A nanobody against HybF from Morganella morganii

The surface under review on the hydrogenase maturation factor HybF comprised the end of a helix near the N terminus, the loop after it, and neighbouring strands, including the one that ends the chain. All structures and outcomes here were computed by a predictive model, and none was tested at the bench.

Target sequence: MHELSLCMSAADIIREQAEQHGIARVTDVWLEVGALADVEESALHFCFDIACRDTVAQGCTLHIDVIPAQAWCWDCSREAEIMQHAGCCPHCGSERLRISEGDDLRVKSLEGE

Starting nanobody: EVQLLESGGGEVQPGGSLRLSCAASGFTISDYTMSWYRQAPGKQREWVSYINSNGRTNYAESVKGRFTISRDNAKNTLYLQMSSLRAEDTAVYYCAKSAQEGGYVDFDNYIDVWGQGTLVTVKP

Residues were numbered sequentially along each chain, not by an antibody scheme. Each design was made from the best one so far, called the incumbent, and compared with it. The first incumbent was the starting nanobody, which could not be placed on the target with confidence.

Design 1. Binder Tyr104, in CDR3, was replaced with Phe; it had no reliable contacts beforehand. The replacement was predicted to make the binder neither tighter nor looser than the incumbent. Removing the hydroxyl left the placement uncertain, and Tyr104 stayed.

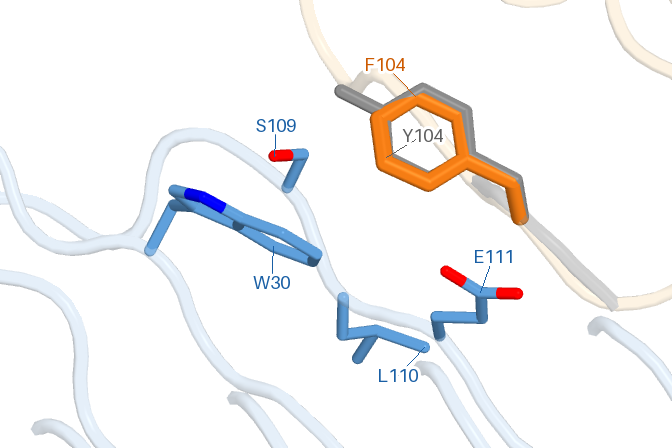
Tyr104 to Phe, with the old side chain in gray, the new one in orange, and target Trp30, Ser109, Leu110 and Glu111 in blue. Dashes in these pictures mark polar contacts in a single prediction; the discussion ignores those that don't recur across predictions.

Design 2. The binder's CDR3, still without defined contacts, received Gly103 to His, Tyr104 to Val and Tyr110 to Leu. It was now predicted to bind more readily, and this design became the incumbent. His103 lay against target Gly112 and Glu113, with a backbone-to-backbone hydrogen bond to Gly112. Val104 met target Glu111, and binder Leu110 rested on target His21. Losing a flexible glycine or a bulky ring may have helped the loop settle, but no single replacement could be credited.

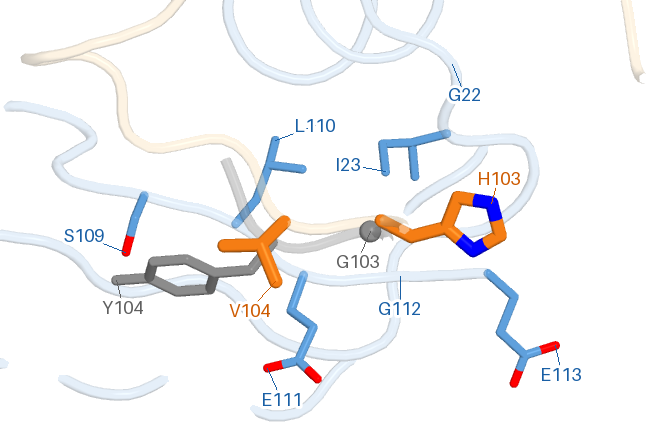
Gly103 to His and Tyr104 to Val, beside target Gly22, Ile23 and Ser109 through Glu113.

Design 3. The binder replacements were Asn58 to Arg in CDR2, with Val104 to Gln and Leu110 to Asn in CDR3. Asn58 had hydrogen-bonded to the backbone of target Glu19, while the others had touched target Glu111 and His21, respectively. The predicted effect was a far looser hold. No dependable pose remained, and the incumbent stood. Arginine may have been too long for the backbone bond, or the new amides poor substitutes for nonpolar packing.

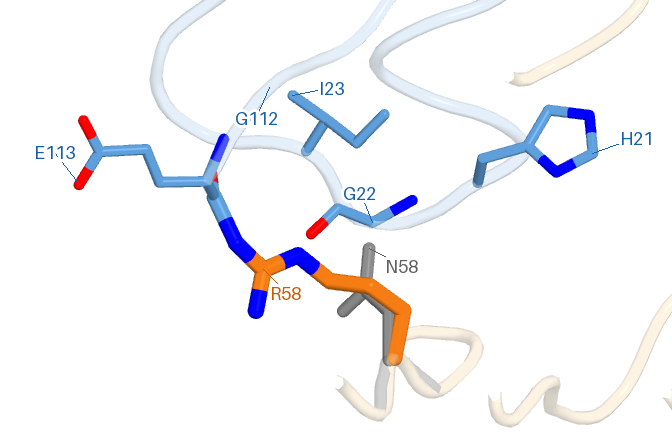
Asn58 to Arg near target His21, Gly22, Ile23, Gly112 and Glu113, with the old binder laid onto the new pose.

Design 4. Binder Tyr50 to Leu, in CDR2, accompanied Val104 to Leu and Phe107 to Asp, in CDR3. Tyr50 had covered target Glu19 through Gly22, and Val104 had met target Glu111. Phe107 had packed against target Ile13, Gln17, Val107, Lys108 and Leu110, pairing backbones with Lys108. Together the replacements made for a far looser binder in the prediction and were dropped. The placement became uncertain, perhaps because a charge entered a largely nonpolar patch or because the broad ring at position 50 was gone.

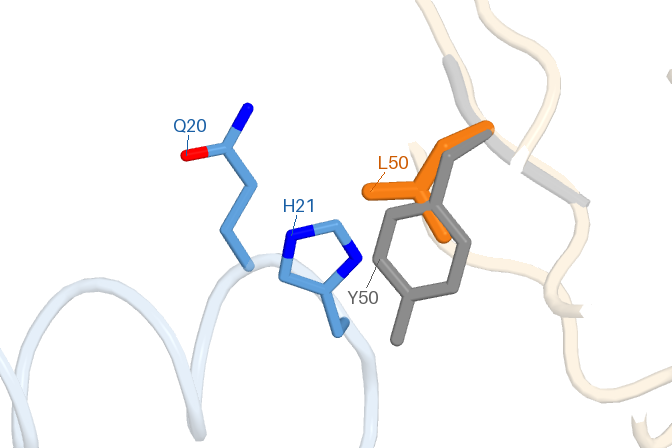
Tyr50 to Leu near target Gln20 and His21, with the old binder superimposed on the new pose.

Design 5. The binder took Thr33 to Leu in CDR1, Arg56 to Val in CDR2 and Phe107 to His. Thr33 had touched target His21, Arg56 had leaned on target Ala24, and Phe107 had bridged helix and strand. This design was expected to bind far less readily and was set aside. It gave no trustworthy contacts. A polar ring may have suited position 107 poorly, although either other replacement could have been responsible.

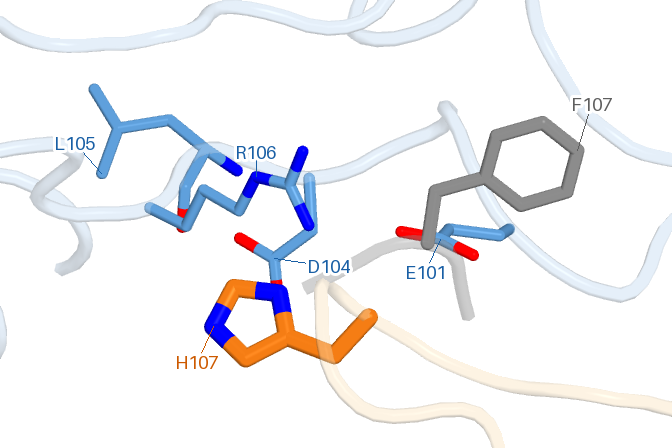
Phe107 to His near target Glu101, Asp104, Leu105 and Arg106, with the old binder laid onto the new pose.

Design 6. The sole change was binder Thr33 to His, at the CDR1 contact with target His21. The modelled hold became far looser, so threonine stayed. The binder lost its defined position, which suggested that the space beside the helix end accepted a small side chain but not a ring.

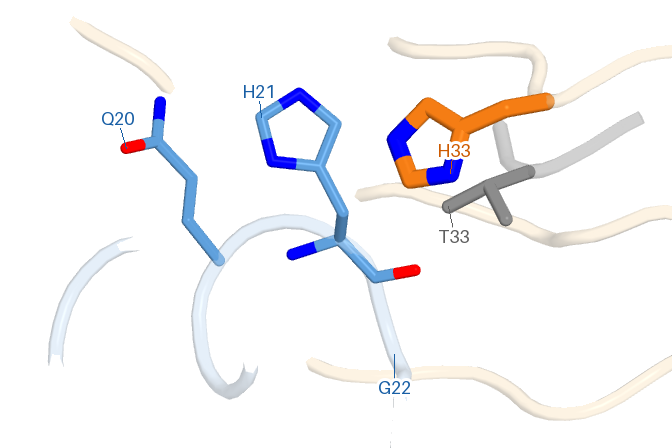
Thr33 to His, beside target Gln20, His21 and Gly22.

Design 7. Binder Phe107 to Leu altered the residue lying between target Ile13 and Gln17 on the helix and target Val107, Lys108 and Leu110 on the strand. It was predicted to make the binder far tighter than the incumbent and was carried forward. Leu107 kept the contacts with target Gln17, Val107 and Lys108, including the backbone bond, but no longer reached target Ile13 or Leu110. Lost contacts did not explain a gain; possibly the smaller nonpolar side chain let the backbones pair with less strain.

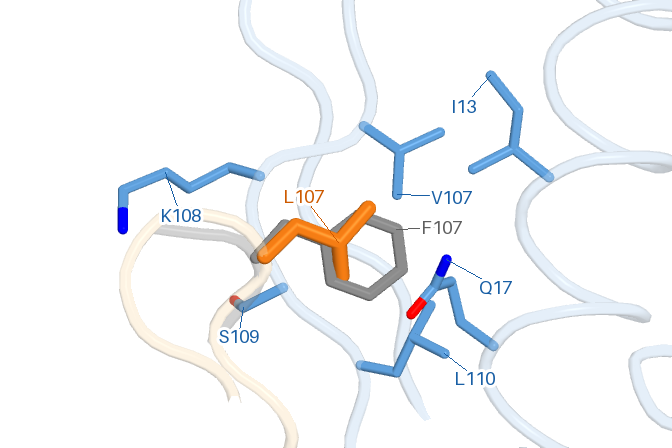
Phe107 to Leu, among target Ile13, Gln17 and Val107 through Leu110.

Design 8. Binder Leu110, which had rested on target His21, was replaced with Glu. The nanobody was now computed to bind far less readily, and leucine was retained. No reliable complex emerged. A carboxylate is costly to remove from water and probably could not reproduce leucine's packing against the histidine ring.

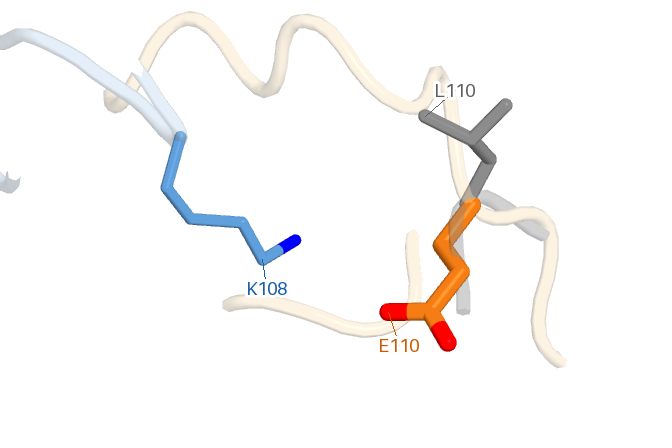
Binder Leu110 to Glu near target Lys108, with the old binder overlaid on the new pose.

Design 9. Binder Tyr50 to Gln changed the CDR2 residue spread across target Glu19, Gln20, His21 and Gly22. The predicted hold was far looser, and the incumbent remained. The pose was no longer well defined. Glutamine could still offer hydrogen bonds, so the missing feature was probably tyrosine's broad, flat face, which the leucine in design 4 had also lacked.

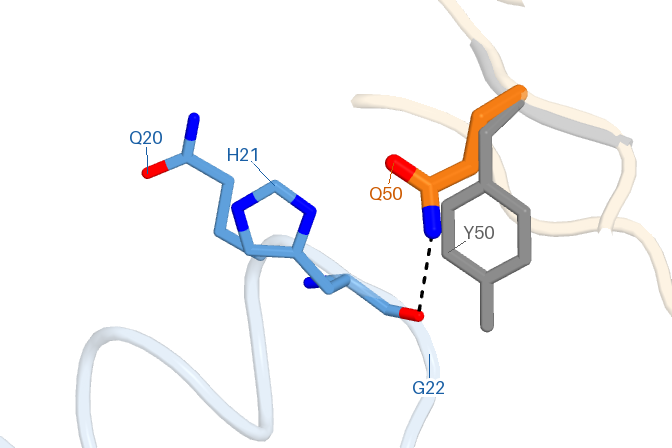
Tyr50 to Gln near target Gln20, His21 and Gly22, with the old binder laid onto the new pose.

Design 10. Binder His103 to Ser shortened a residue that had touched target Gly112 and Glu113 and paired backbones with Gly112. The replacement left the modelled binder about as tight as the incumbent and was not adopted. Serine kept the bond and packing at Gly112 while losing Glu113, suggesting that the backbone mattered more here than the histidine ring.

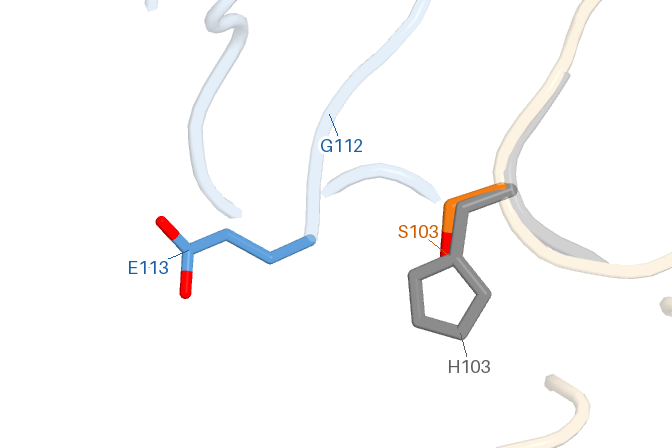
His103 to Ser, beside target Gly112 and Glu113.

Design 11. Binder Leu110 to Asp revisited the CDR3 contact with target His21. The resulting nanobody was predicted to bind far less readily and was discarded. As with glutamate, its position could not be resolved. The same result at both side-chain lengths pointed to the charge, or the loss of nonpolar surface, more than to reach.

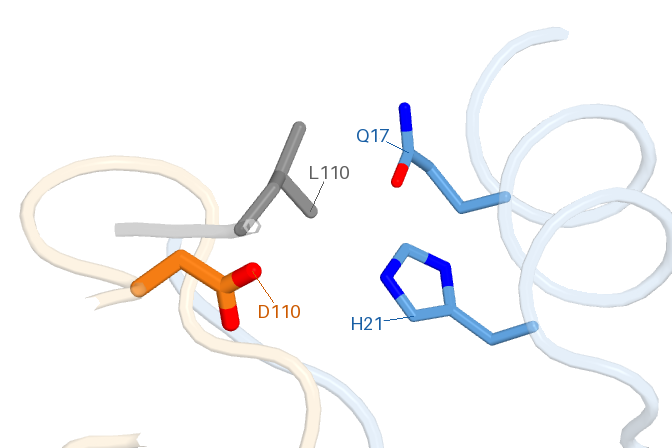
Binder Leu110 to Asp, near target Gln17 and His21.

Design 12. The change was binder His103 to Leu, next to target Gly112 and Glu113. Its computed effect was a far looser hold, so histidine stayed. Leucine preserved those contacts and the backbone bond, and also reached target Ile23. Binder Tyr50 and Arg56 gained hydrogen bonds to the backbone of target Gly22, as did binder Asn52 to that of target His21. However, Trp47 in the binder's framework lost its packing on target Glu19 and Gln20 and its bond to the Gln20 backbone. Leucine may have tilted the binder away from that support, though the contacts alone did not explain so large a loss.

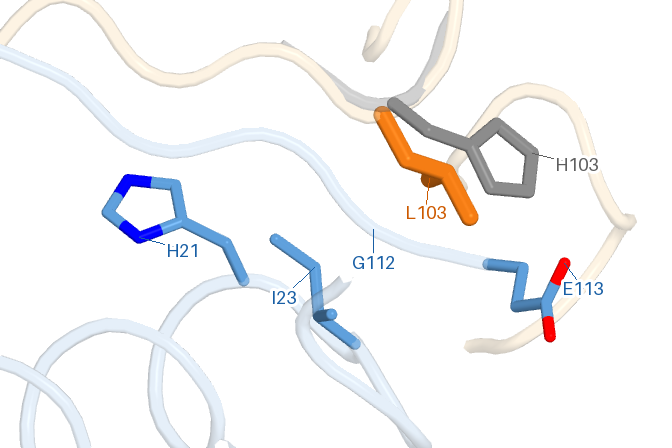
His103 to Leu, among target His21, Ile23, Gly112 and Glu113.

Design 13. Binder Val105, in CDR3, was replaced with Asn. Valine had sat against target His21 and Ile23 while its backbone hydrogen-bonded to that of target Leu110. The replacement was predicted to give a far looser binder and was not kept. No clear placement survived. Valine favors extended backbones and nonpolar neighbours, so asparagine probably disturbed both pairing and packing.

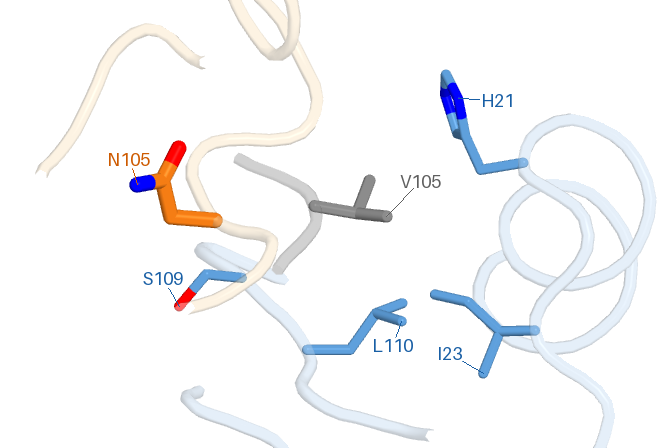
Val105 to Asn, near target His21, Ile23, Ser109 and Leu110.

Design 14. Binder Val104 to Tyr restored the starting residue where valine had touched only target Glu111. The binder was now expected to bind slightly more readily, and it became the incumbent. Tyrosine kept that contact, extended over target Trp30 and Ser109, and hydrogen-bonded to Ser109. Its longer reach plausibly supplied the small gain.

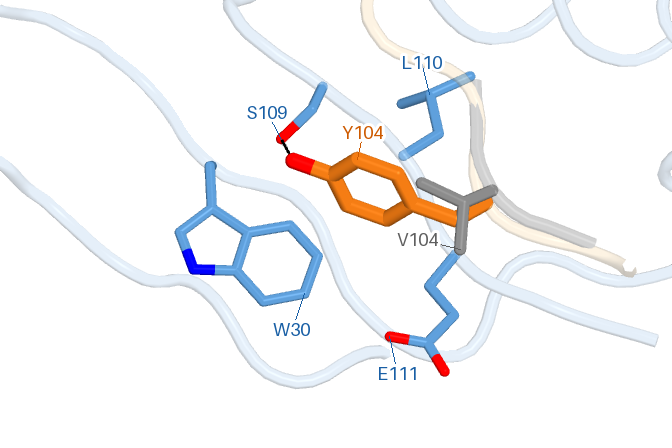
Val104 to Tyr, beside target Trp30, Ser109, Leu110 and Glu111.

Design 15. The binder replacements were Thr33 to Tyr, Arg56 to Leu and Asn58 to Arg. Thr33 had only grazed target His21 and Gly22, Arg56 had met target Ala24, and Asn58 had bonded to the backbone of target Glu19. The predicted hold was far looser, leaving the incumbent in place. No convincing pose was found. Crowding at position 33 would have fitted design 6, but the CDR2 replacements were never tested alone.

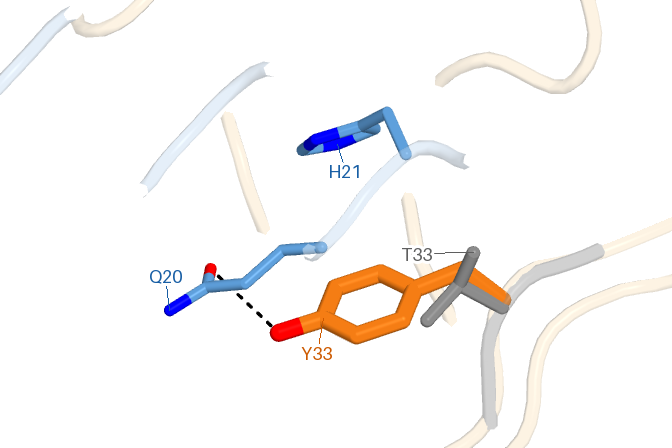
Thr33 to Tyr near target Gln20 and His21, with the old binder superimposed on the new pose.

Design 16. The binder's CDR3 received Val105 to Ile, Leu107 to Phe and Leu110 to Tyr. Val105 had touched target His21 and Ile23, and Leu107 target Gln17, Val107 and Lys108, both also pairing with the strand. Binder Leu110 had covered target His21. The design was modelled to bind far less readily and was rejected. Its placement was unreliable. Every replacement added bulk, making crowding plausible, although Phe107 had allowed a defined pose earlier and was unlikely to be the whole cause.

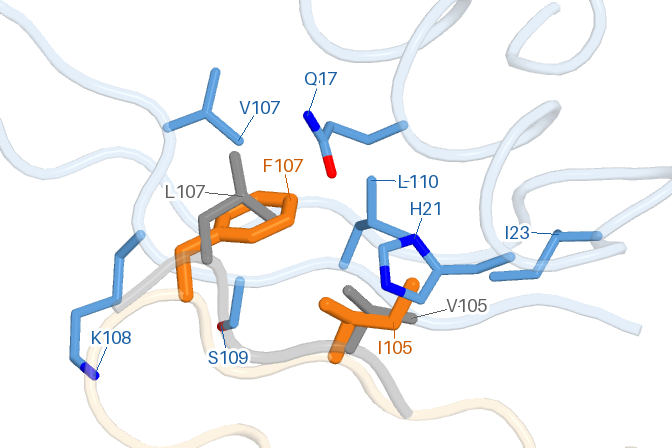
Leu107 to Phe and Val105 to Ile, among target Gln17, His21, Ile23 and Val107 through Leu110.

Design 14 was the best overall, with a confidently modelled interface and far better predicted binding than the start. Its net replacements were Gly103 to His, Phe107 to Leu and Tyr110 to Leu.

Final nanobody: EVQLLESGGGEVQPGGSLRLSCAASGFTISDYTMSWYRQAPGKQREWVSYINSNGRTNYAESVKGRFTISRDNAKNTLYLQMSSLRAEDTAVYYCAKSAQEGHYVDLDNLIDVWGQGTLVTVKP

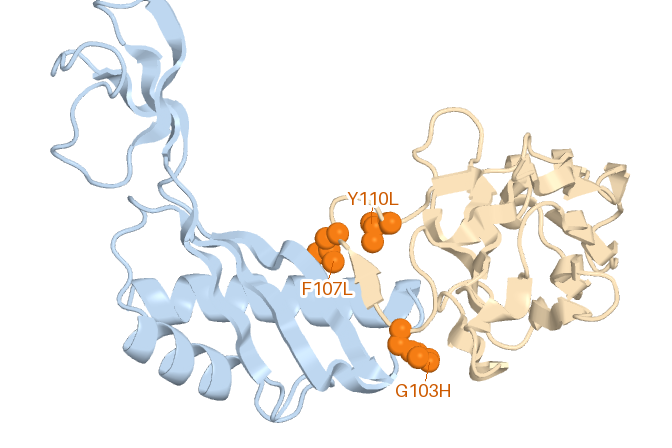
The final complex, with the target in pale blue, the binder in pale orange and the side chains that differ from the start as orange spheres.

The predictions favored a CDR3 that ran along the target's last strand, with binder positions 103, 105 and 107 bonded to the backbones of target Gly112, Leu110 and Lys108. Moderately sized nonpolar side chains suited the helix and loop: on the binder, Val at 105, Leu rather than Phe at 107, and Leu at 110. His and Ser served about equally at 103, and Tyr had a slight edge over Val at 104. Binder Asp106 formed a salt bridge with target Lys108, and binder Asp108 with target Arg106 and Lys108, though neither acid was varied.

Around the helix end, the favored binder kept an aromatic Tyr50 and a small Thr33, supported by Trp47, Asn52, Arg56 and Asn58, whose separate contributions were not isolated. The predictions argued against acids at binder position 110, Asn at 105, Gln at 50, Leu at 103, a ring at 33, and enlarging 105, 107 and 110 together.